Side-chain swaps in a minibinder for the NfeD-like C-terminal domain-containing protein

The target is the NfeD-like C-terminal domain-containing protein.

Target sequence: MTPLIRYSLLQLPGLLLIASLGWWAWSSGWVSAGTAVALFLVWLLKDALLYPLYRPALERQVPCGGQALVGRHATVITALHPVGRVRVDGESWRARSAHGEPVPAGRGVRVIDAEGLTLTVEPID

Starting binder: PPPSPREQEYLEREEMLLKEAKENLEKMKKIAEILKEALEKAGDDVELAFIIGNLYLDMKRHVGIMKELINA

The two are predicted to dock like this:
Amino acid sequence: MTPLIRYSLLQLPGLLLIASLGWWAWSSGWVSAGTAVALFLVWLLKDALLYPLYRPALERQVPCGGQALVGRHATVITALHPVGRVRVDGESWRARSAHGEPVPAGRGVRVIDAEGLTLTVEPID
Amino acid sequence: PPPSPREQEYLEREEMLLKEAKENLEKMKKIAEILKEALEKAGDDVELAFIIGNLYLDMKRHVGIMKELINA
Repeated sequence: MTPLIRYSLLQLPGLLLIASLGWWAWSSGWVSAGTAVALFLVWLLKDALLYPLYRPALERQVPCGGQALVGRHATVITALHPVGRVRVDGESWRARSAHGEPVPAGRGVRVIDAEGLTLTVEPID
Repeated sequence: PPPSPREQEYLEREEMLLKEAKENLEKMKKIAEILKEALEKAGDDVELAFIIGNLYLDMKRHVGIMKELINA
């Protein structure tokens, strides 16, 4: 999910609530229509200005590093005891065995999970 | 063995994004403080307090959300 879409979903409930609150406050006589419209416009501007502040944190939530490799097959290049290295798509990645078992070099494995740049793998039967 | 060039690129990206996110969180906290002070100065002006009060509460909510995103 892109950062823009995720950000937009975060703002939707608040936008609906503030629109409802503004309409209710106006219809109840507490504020003028101008004030209700002004709040809504300022709220939209606020949402637009906050996106750049959120973007770095939302980009951290996009799967990158090892998570893109989950489900792929790899070959062990440095034996896992239980940590070693595997080759996936021609690149060497740090890996650990899923259950702590030793896995010798040359063995075929499957990537089942990842934490940052460390893959979790299990032997293929 | 040292990290591959691709691993190093990912580590540098993560460090940069985290630093920027933390700096932006501090900006959001300052904005919330400014809104709190403005709300206190609004006094009995109901329409001004309505606008600033809602913005302040929303900014506090965003500060909380941003803290969760940084620590995720």

Every structure and outcome here is computed rather than measured, with each effect judged by comparing predicted interfaces.

1. Swapping E14Y, D58Q and H62L into the starting binder, the first working design, makes predicted affinity far lower. Binder E14 and D58 originally form salt bridges with target R60 and K46, respectively, while H62 rests against target L50 and Y54 and hydrogen-bonds to the latter. The variant cannot be placed reliably, but removing those charges and the polar ring together is a plausible cause.

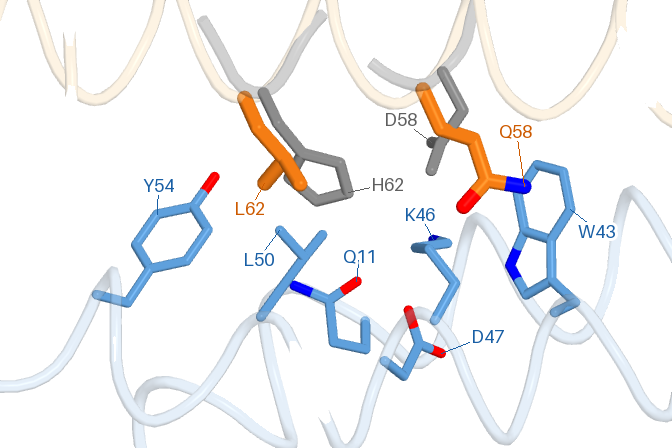
H62L and D58Q laid onto the earlier pose, with old side chains gray, new ones orange, and target Q11, W43, K46, D47, L50 and Y54 blue. In every panel, a dashed line is a polar contact in that particular model; the text follows the consensus of the predictions, so the two can differ.

2. With A21W and I51V, predicted affinity is lower. In the working design, A21 sits against target A57 and I51 against target T35 and L39. The new contacts are uncertain: tryptophan may overfill the alanine's space, or the shorter valine may leave a gap.

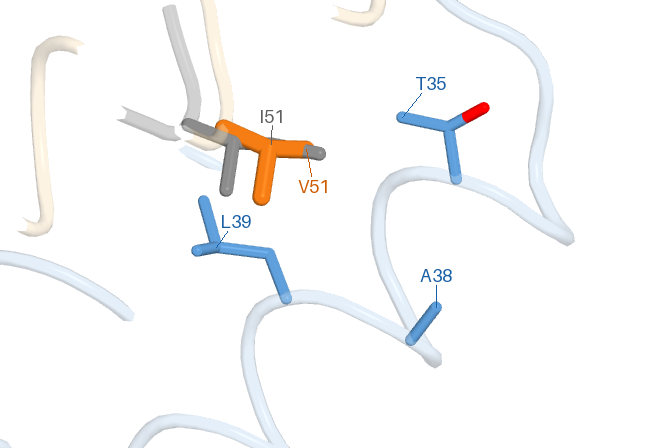
I51V beside target T35, A38 and L39.

3. E20Q, I65A and I70R give much lower predicted affinity. Binder E20 lies against target P56, I65 meets target Y54, and the backbone of I70 hydrogen-bonds to target R60. No dependable pose emerges, though lost hydrophobic packing or a new positive charge near target R60 could be responsible.

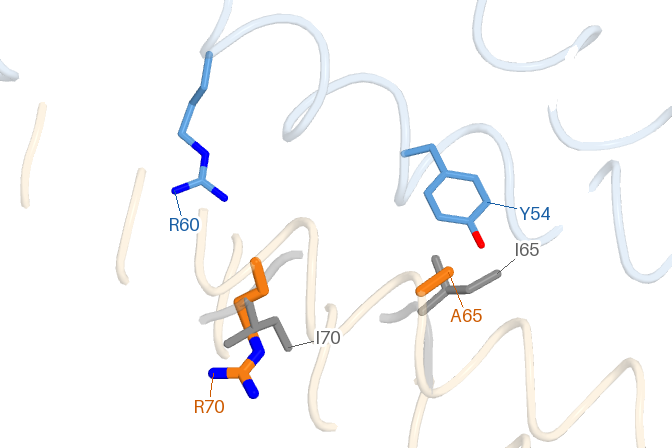
I65A and I70R with target Y54 and R60.

4. Combining L11I, N24F and L69A lowers predicted affinity sharply. Before the swaps, L11 touches target L117, N24 hydrogen-bonds to the backbone of target L53, and L69 nestles among target Y54, A57 and L58. Phenylalanine cannot make that bond and alanine covers less surface than leucine, so either might hurt, but the variant's placement is unresolved.

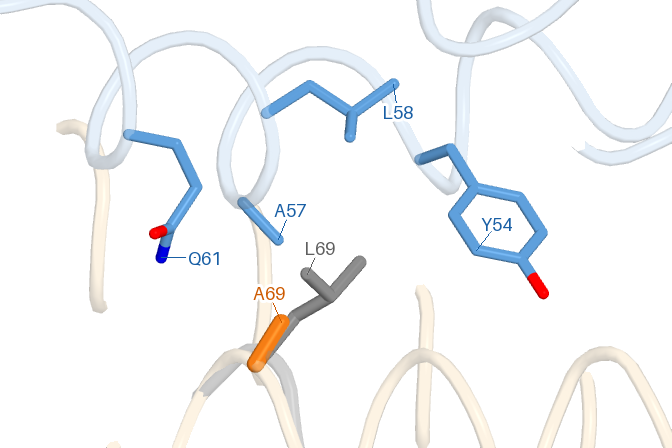
L69A laid onto the earlier pose near target Y54, A57, L58 and Q61.

5. V46F and N54P leave predicted affinity about the same. Binder V46 only grazes target W30, whereas F46 packs against W30 and V31. Position 54 trades packing on target I18 and L39 for faint contacts, and binder E47 loses its hydrogen bond to the backbone of target S32. Gains and losses may cancel, and neither swap is kept.

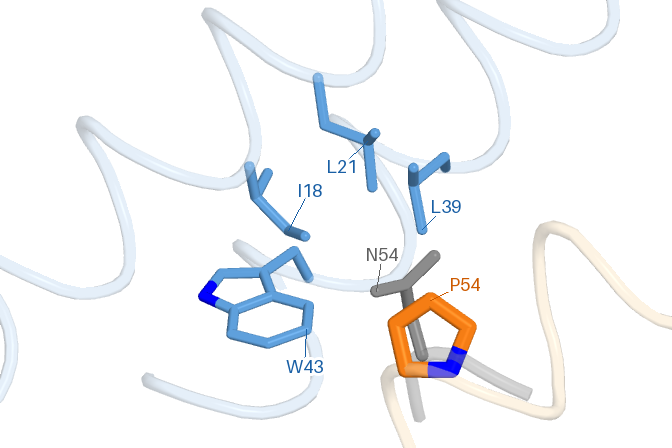
N54P among target I18, L21, L39 and W43.

6. The variant with S4M, L11I and L55I shows essentially unchanged predicted affinity and is set aside. Binder position 4 stays at the fringe, I11 still meets target L117, and I55 retains target V42 and W43 while adding L39. A similar hydrophobic side chain seems sufficient at 11 and 55, which points suspicion in variant 4 toward the other swaps.

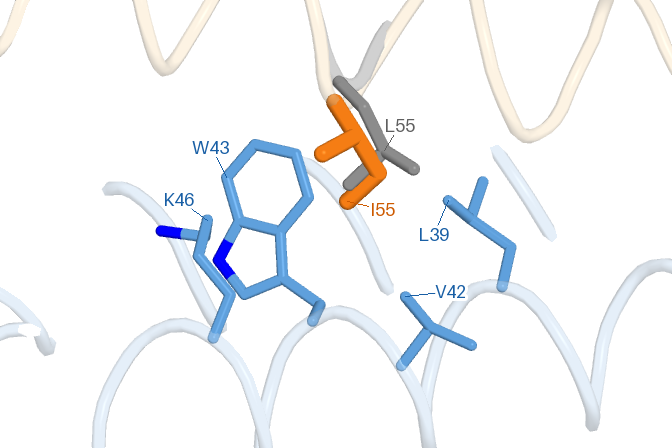
L55I next to target L39, V42, W43 and K46.

7. After M28Y, E47D and I70E, predicted affinity is lower. The original M28 contacts target L53 and Y54, and E47 hydrogen-bonds to target T35 and the backbone of S32. Aspartate may fall short of those partners, but without a trustworthy pose, the bulkier Y28 and newly charged E70 remain equally suspect.

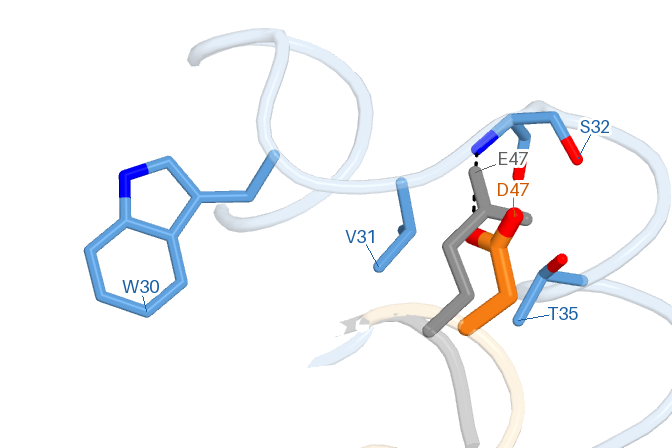
E47D with target W30, V31, S32 and T35.

8. E14D, L17N and M28I make little difference to predicted affinity and are not adopted. Binder D14 keeps the salt bridge to target R60, N17 holds target P56 and R60 but loses E59, and I28 gives up methionine's packing on target L53 and Y54. These shorter side chains appear tolerable, perhaps helped by new contacts elsewhere, such as binder M59 against target K46.

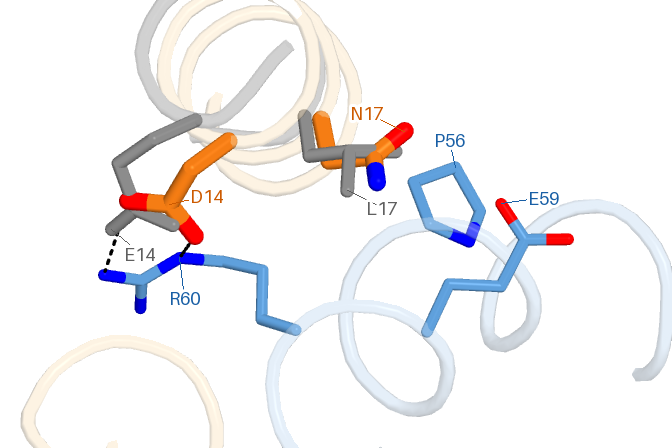
L17N and E14D near target P56, E59 and R60.

9. Pairing D58E with H62F gives far lower predicted affinity. Glutamate preserves the charge that pairs with target K46 but is longer, and phenylalanine preserves a ring but cannot replace histidine's hydrogen bond to target Y54. The binding mode is uncertain, yet charge and aromatic character alone seem insufficient here.

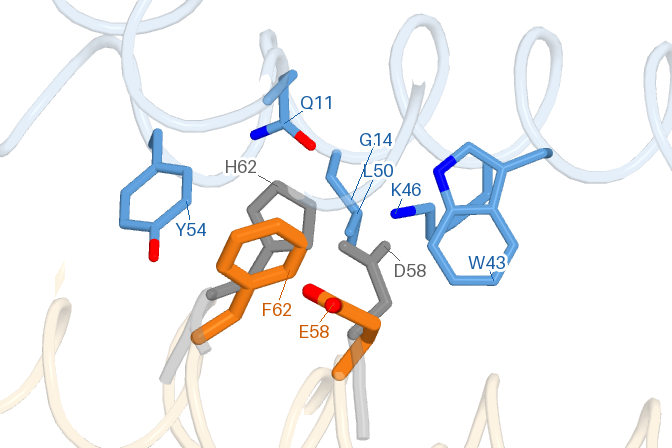
H62F and D58E amid target Q11, W43, K46, L50 and Y54.

10. With A21S and K41A, predicted affinity holds roughly level, so the working design stays. Binder S21 keeps alanine's contact with target A57 and adds a hydrogen bond to its backbone, while position 41 has no lasting target contact either way. Serine apparently fits, but an extra bond need not bring a net gain.

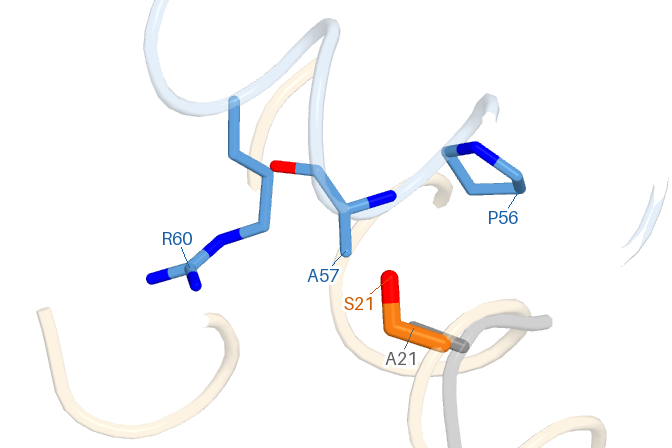
A21S beside target P56, A57 and R60.

11. E47Y, I65L and L69S lower predicted affinity. They replace the glutamate bonded to target S32 and T35, reshape a contact with target Y54, and put a small polar group where leucine meets target Y54, A57 and L58. The new interface cannot be read confidently, but variants 4 and 7 also hint that binder L69 and E47 matter.

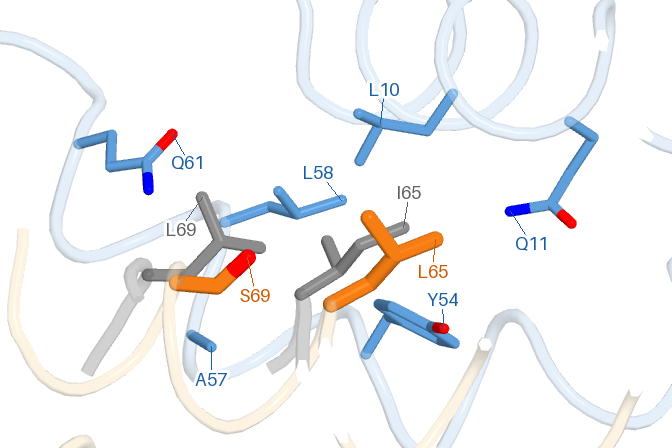
L69S and I65L with target L10, Y54, A57, L58 and Q61.

12. For L18E with D58H, predicted affinity is much lower. Binder L18 normally leans on target R60, and D58 lies against target W43 while pairing with K46. No reliable arrangement is found. Position 58 again features in a large loss, suggesting that aspartate suits this site, although L18E may contribute.

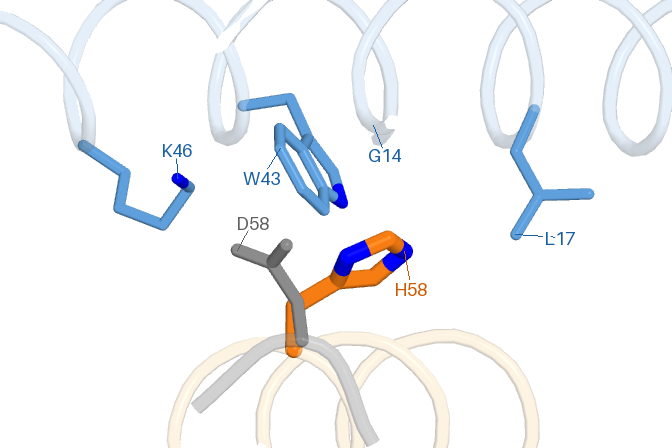
D58H near target G14, L17, W43 and K46.

13. R6H and H62L send predicted affinity far lower. Binder R6 forms a salt bridge with target E91 and lies against W93, a role that the shorter, mostly neutral histidine would probably fill poorly. Leucine at 62 cannot hydrogen-bond to target Y54. With the pose in doubt and the swaps combined, either could explain the loss.

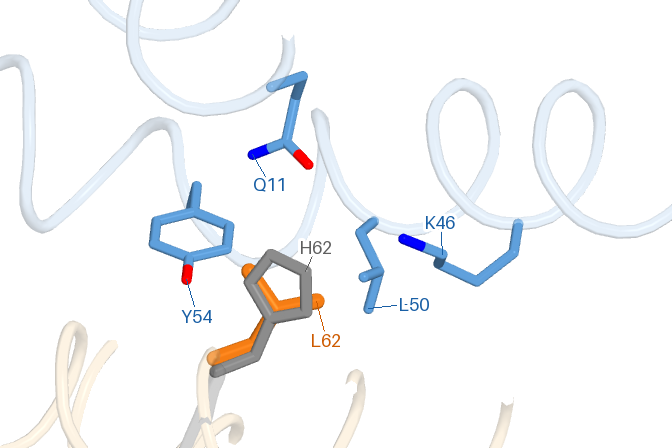
H62L laid onto the earlier pose beside target Q11, K46, L50 and Y54.

14. M16R, A21S and I65M give higher predicted affinity, and this variant becomes the working design. Binder S21 again bonds to the backbone of target A57, position 65 shifts from target Y54 to L10, and position 16 makes no steady contact before or after. A like-charge approach between binder D58 and target D47 also disappears. Since A21S brings no gain in variant 10, the other swaps or the combination probably matter.

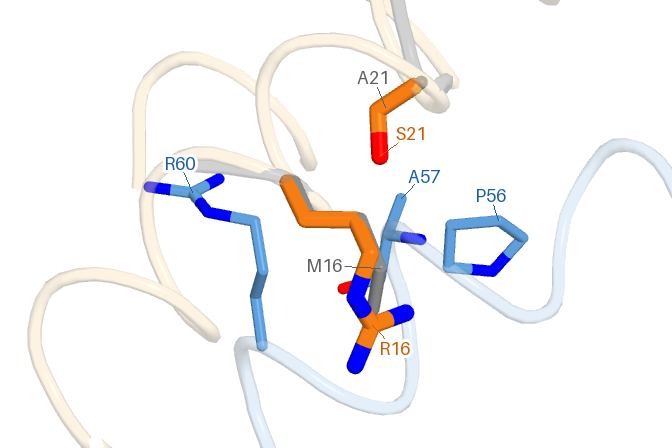
A21S and M16R with target P56, A57 and R60.

15. Adding E9A, V46G and G64A leaves predicted affinity about where it is, and the variant is dropped. Glycine removes the packing that binder V46 now makes against target W30, while positions 9 and 64 stay off the interface. Together with variant 5, this suggests that position 46 is permissive.

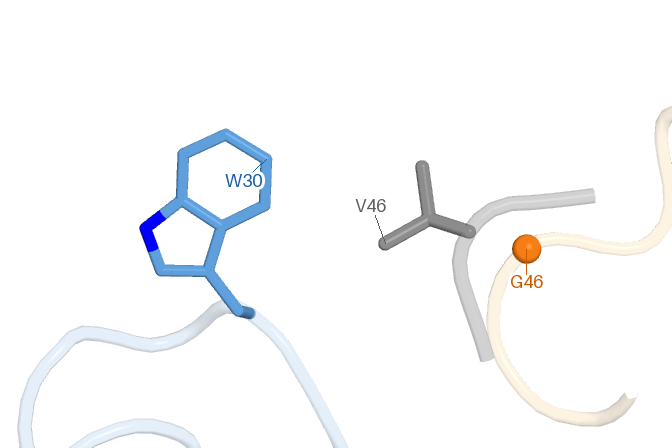
V46G next to target W30.

16. L17F and I70M result in far lower predicted affinity. Binder F17 keeps target E59 and R60 but loses P56, while M70 retains the backbone bond to target R60. Elsewhere, binder S21 and L55 stop packing against target A57 and W43, respectively, and binder L69 loses its backbone bond to target R60. Asparagine is tolerated at 17, so the ring's bulk may be disturbing the fit, though I70M cannot be excluded.

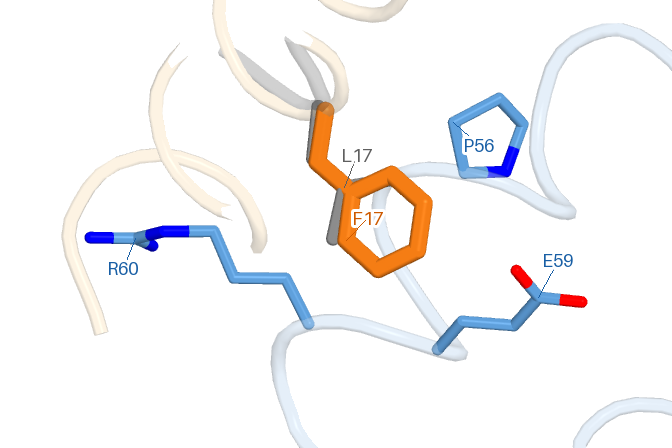
L17F beside target P56, E59 and R60.

17. With E37K and E68A, predicted affinity barely moves, and neither swap is taken up here. These binder positions make no persistent target contact before or after, which probably explains why changing their charge matters little.

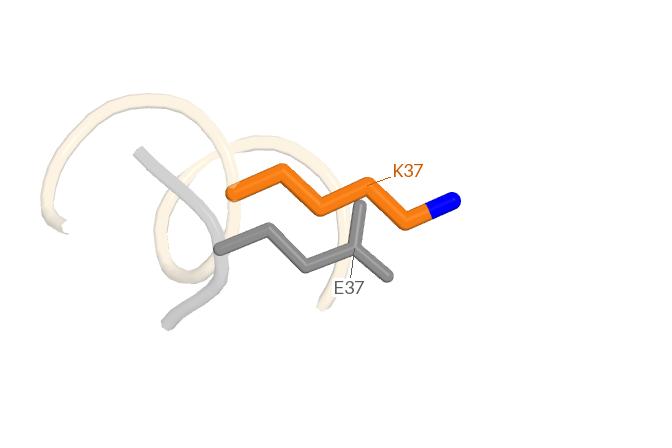
E37K, with no target residue near enough to draw.

18. P1G and E9A make predicted affinity higher, and both join the working design. Glycine gives up proline's faint contact with target T78 and R85, and position 9 remains outside the interface. Binder R13 gains packing against target C64, but binder D58 again approaches the like-charged target D47. The contacts do not clearly explain the gain.

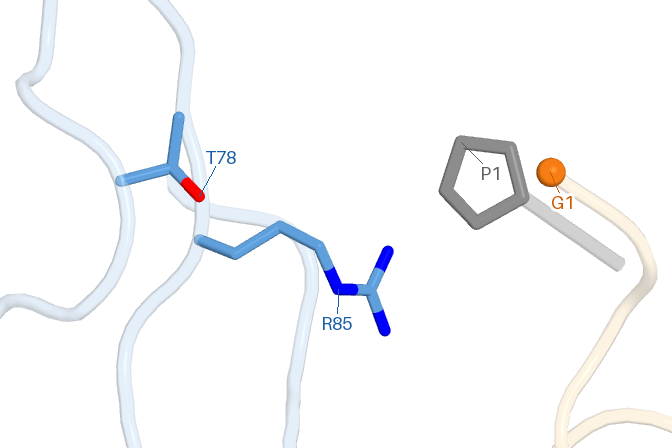
P1G near target T78 and R85.

19. With K60F, G64A and E68A, predicted affinity is higher, and all three are carried forward. None of these positions steadily touches the target with either side chain. Elsewhere, binder R6 gains a salt bridge to target D89, K27 meets target L53, and L55 reaches target K46. The effect may be indirect, since alanine favors a helix more than glycine does, but G64A and E68A each appear earlier without a gain, and no swap is isolated.

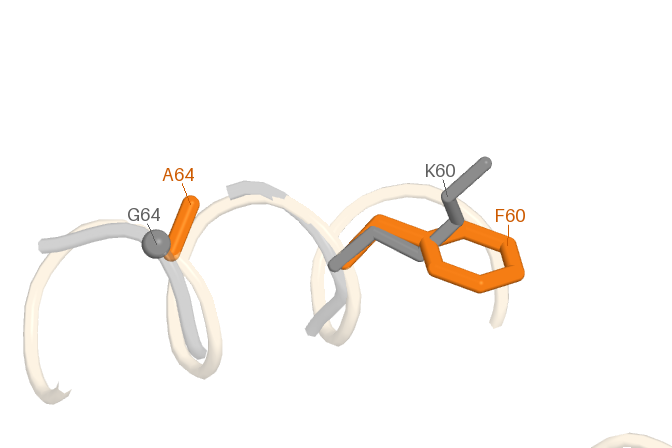
K60F and G64A, with no target residue within drawing range.

The best design overall is variant 19, which carries P1G, E9A, M16R, A21S, K60F, G64A, I65M and E68A. Its modelled interface is confident, and its predicted affinity is far higher than that of the starting binder.

Final binder: GPPSPREQAYLEREERLLKESKENLEKMKKIAEILKEALEKAGDDVELAFIIGNLYLDMFRHVAMMKALINA

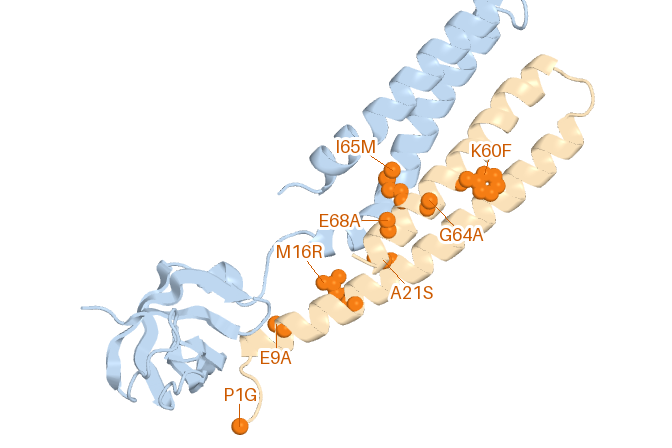
The final complex, with the target pale blue, the binder pale orange, and side chains that differ from the start as orange spheres.

Against this target, the predictions favor two helices that combine hydrophobic packing with well-placed polar groups. On the first binder helix, that means arginine at 6 for target D89 and E91, and acidic residues at 7 and 14 for target R85 and R60, respectively. A modest-sized side chain at 17, a small one at 21 and asparagine at 24 suit the target stretch from L53 to R60.

On the second helix, they favor E47 for target S32 and T35, D58 for target K46, and H62 for target Y54. Hydrophobic binder F50, I51 and L55 cover the surface around target L21, L39 and W43, while binder M65, M66 and L69 gather around target Y54.

The predictions argue against replacing binder D58 or H62, putting large rings at 17 or 21, shrinking L69, or changing E47 or I70, although each warning rests on combined swaps. They favor preserving the central contacts while adjusting the edges and the positions away from the target.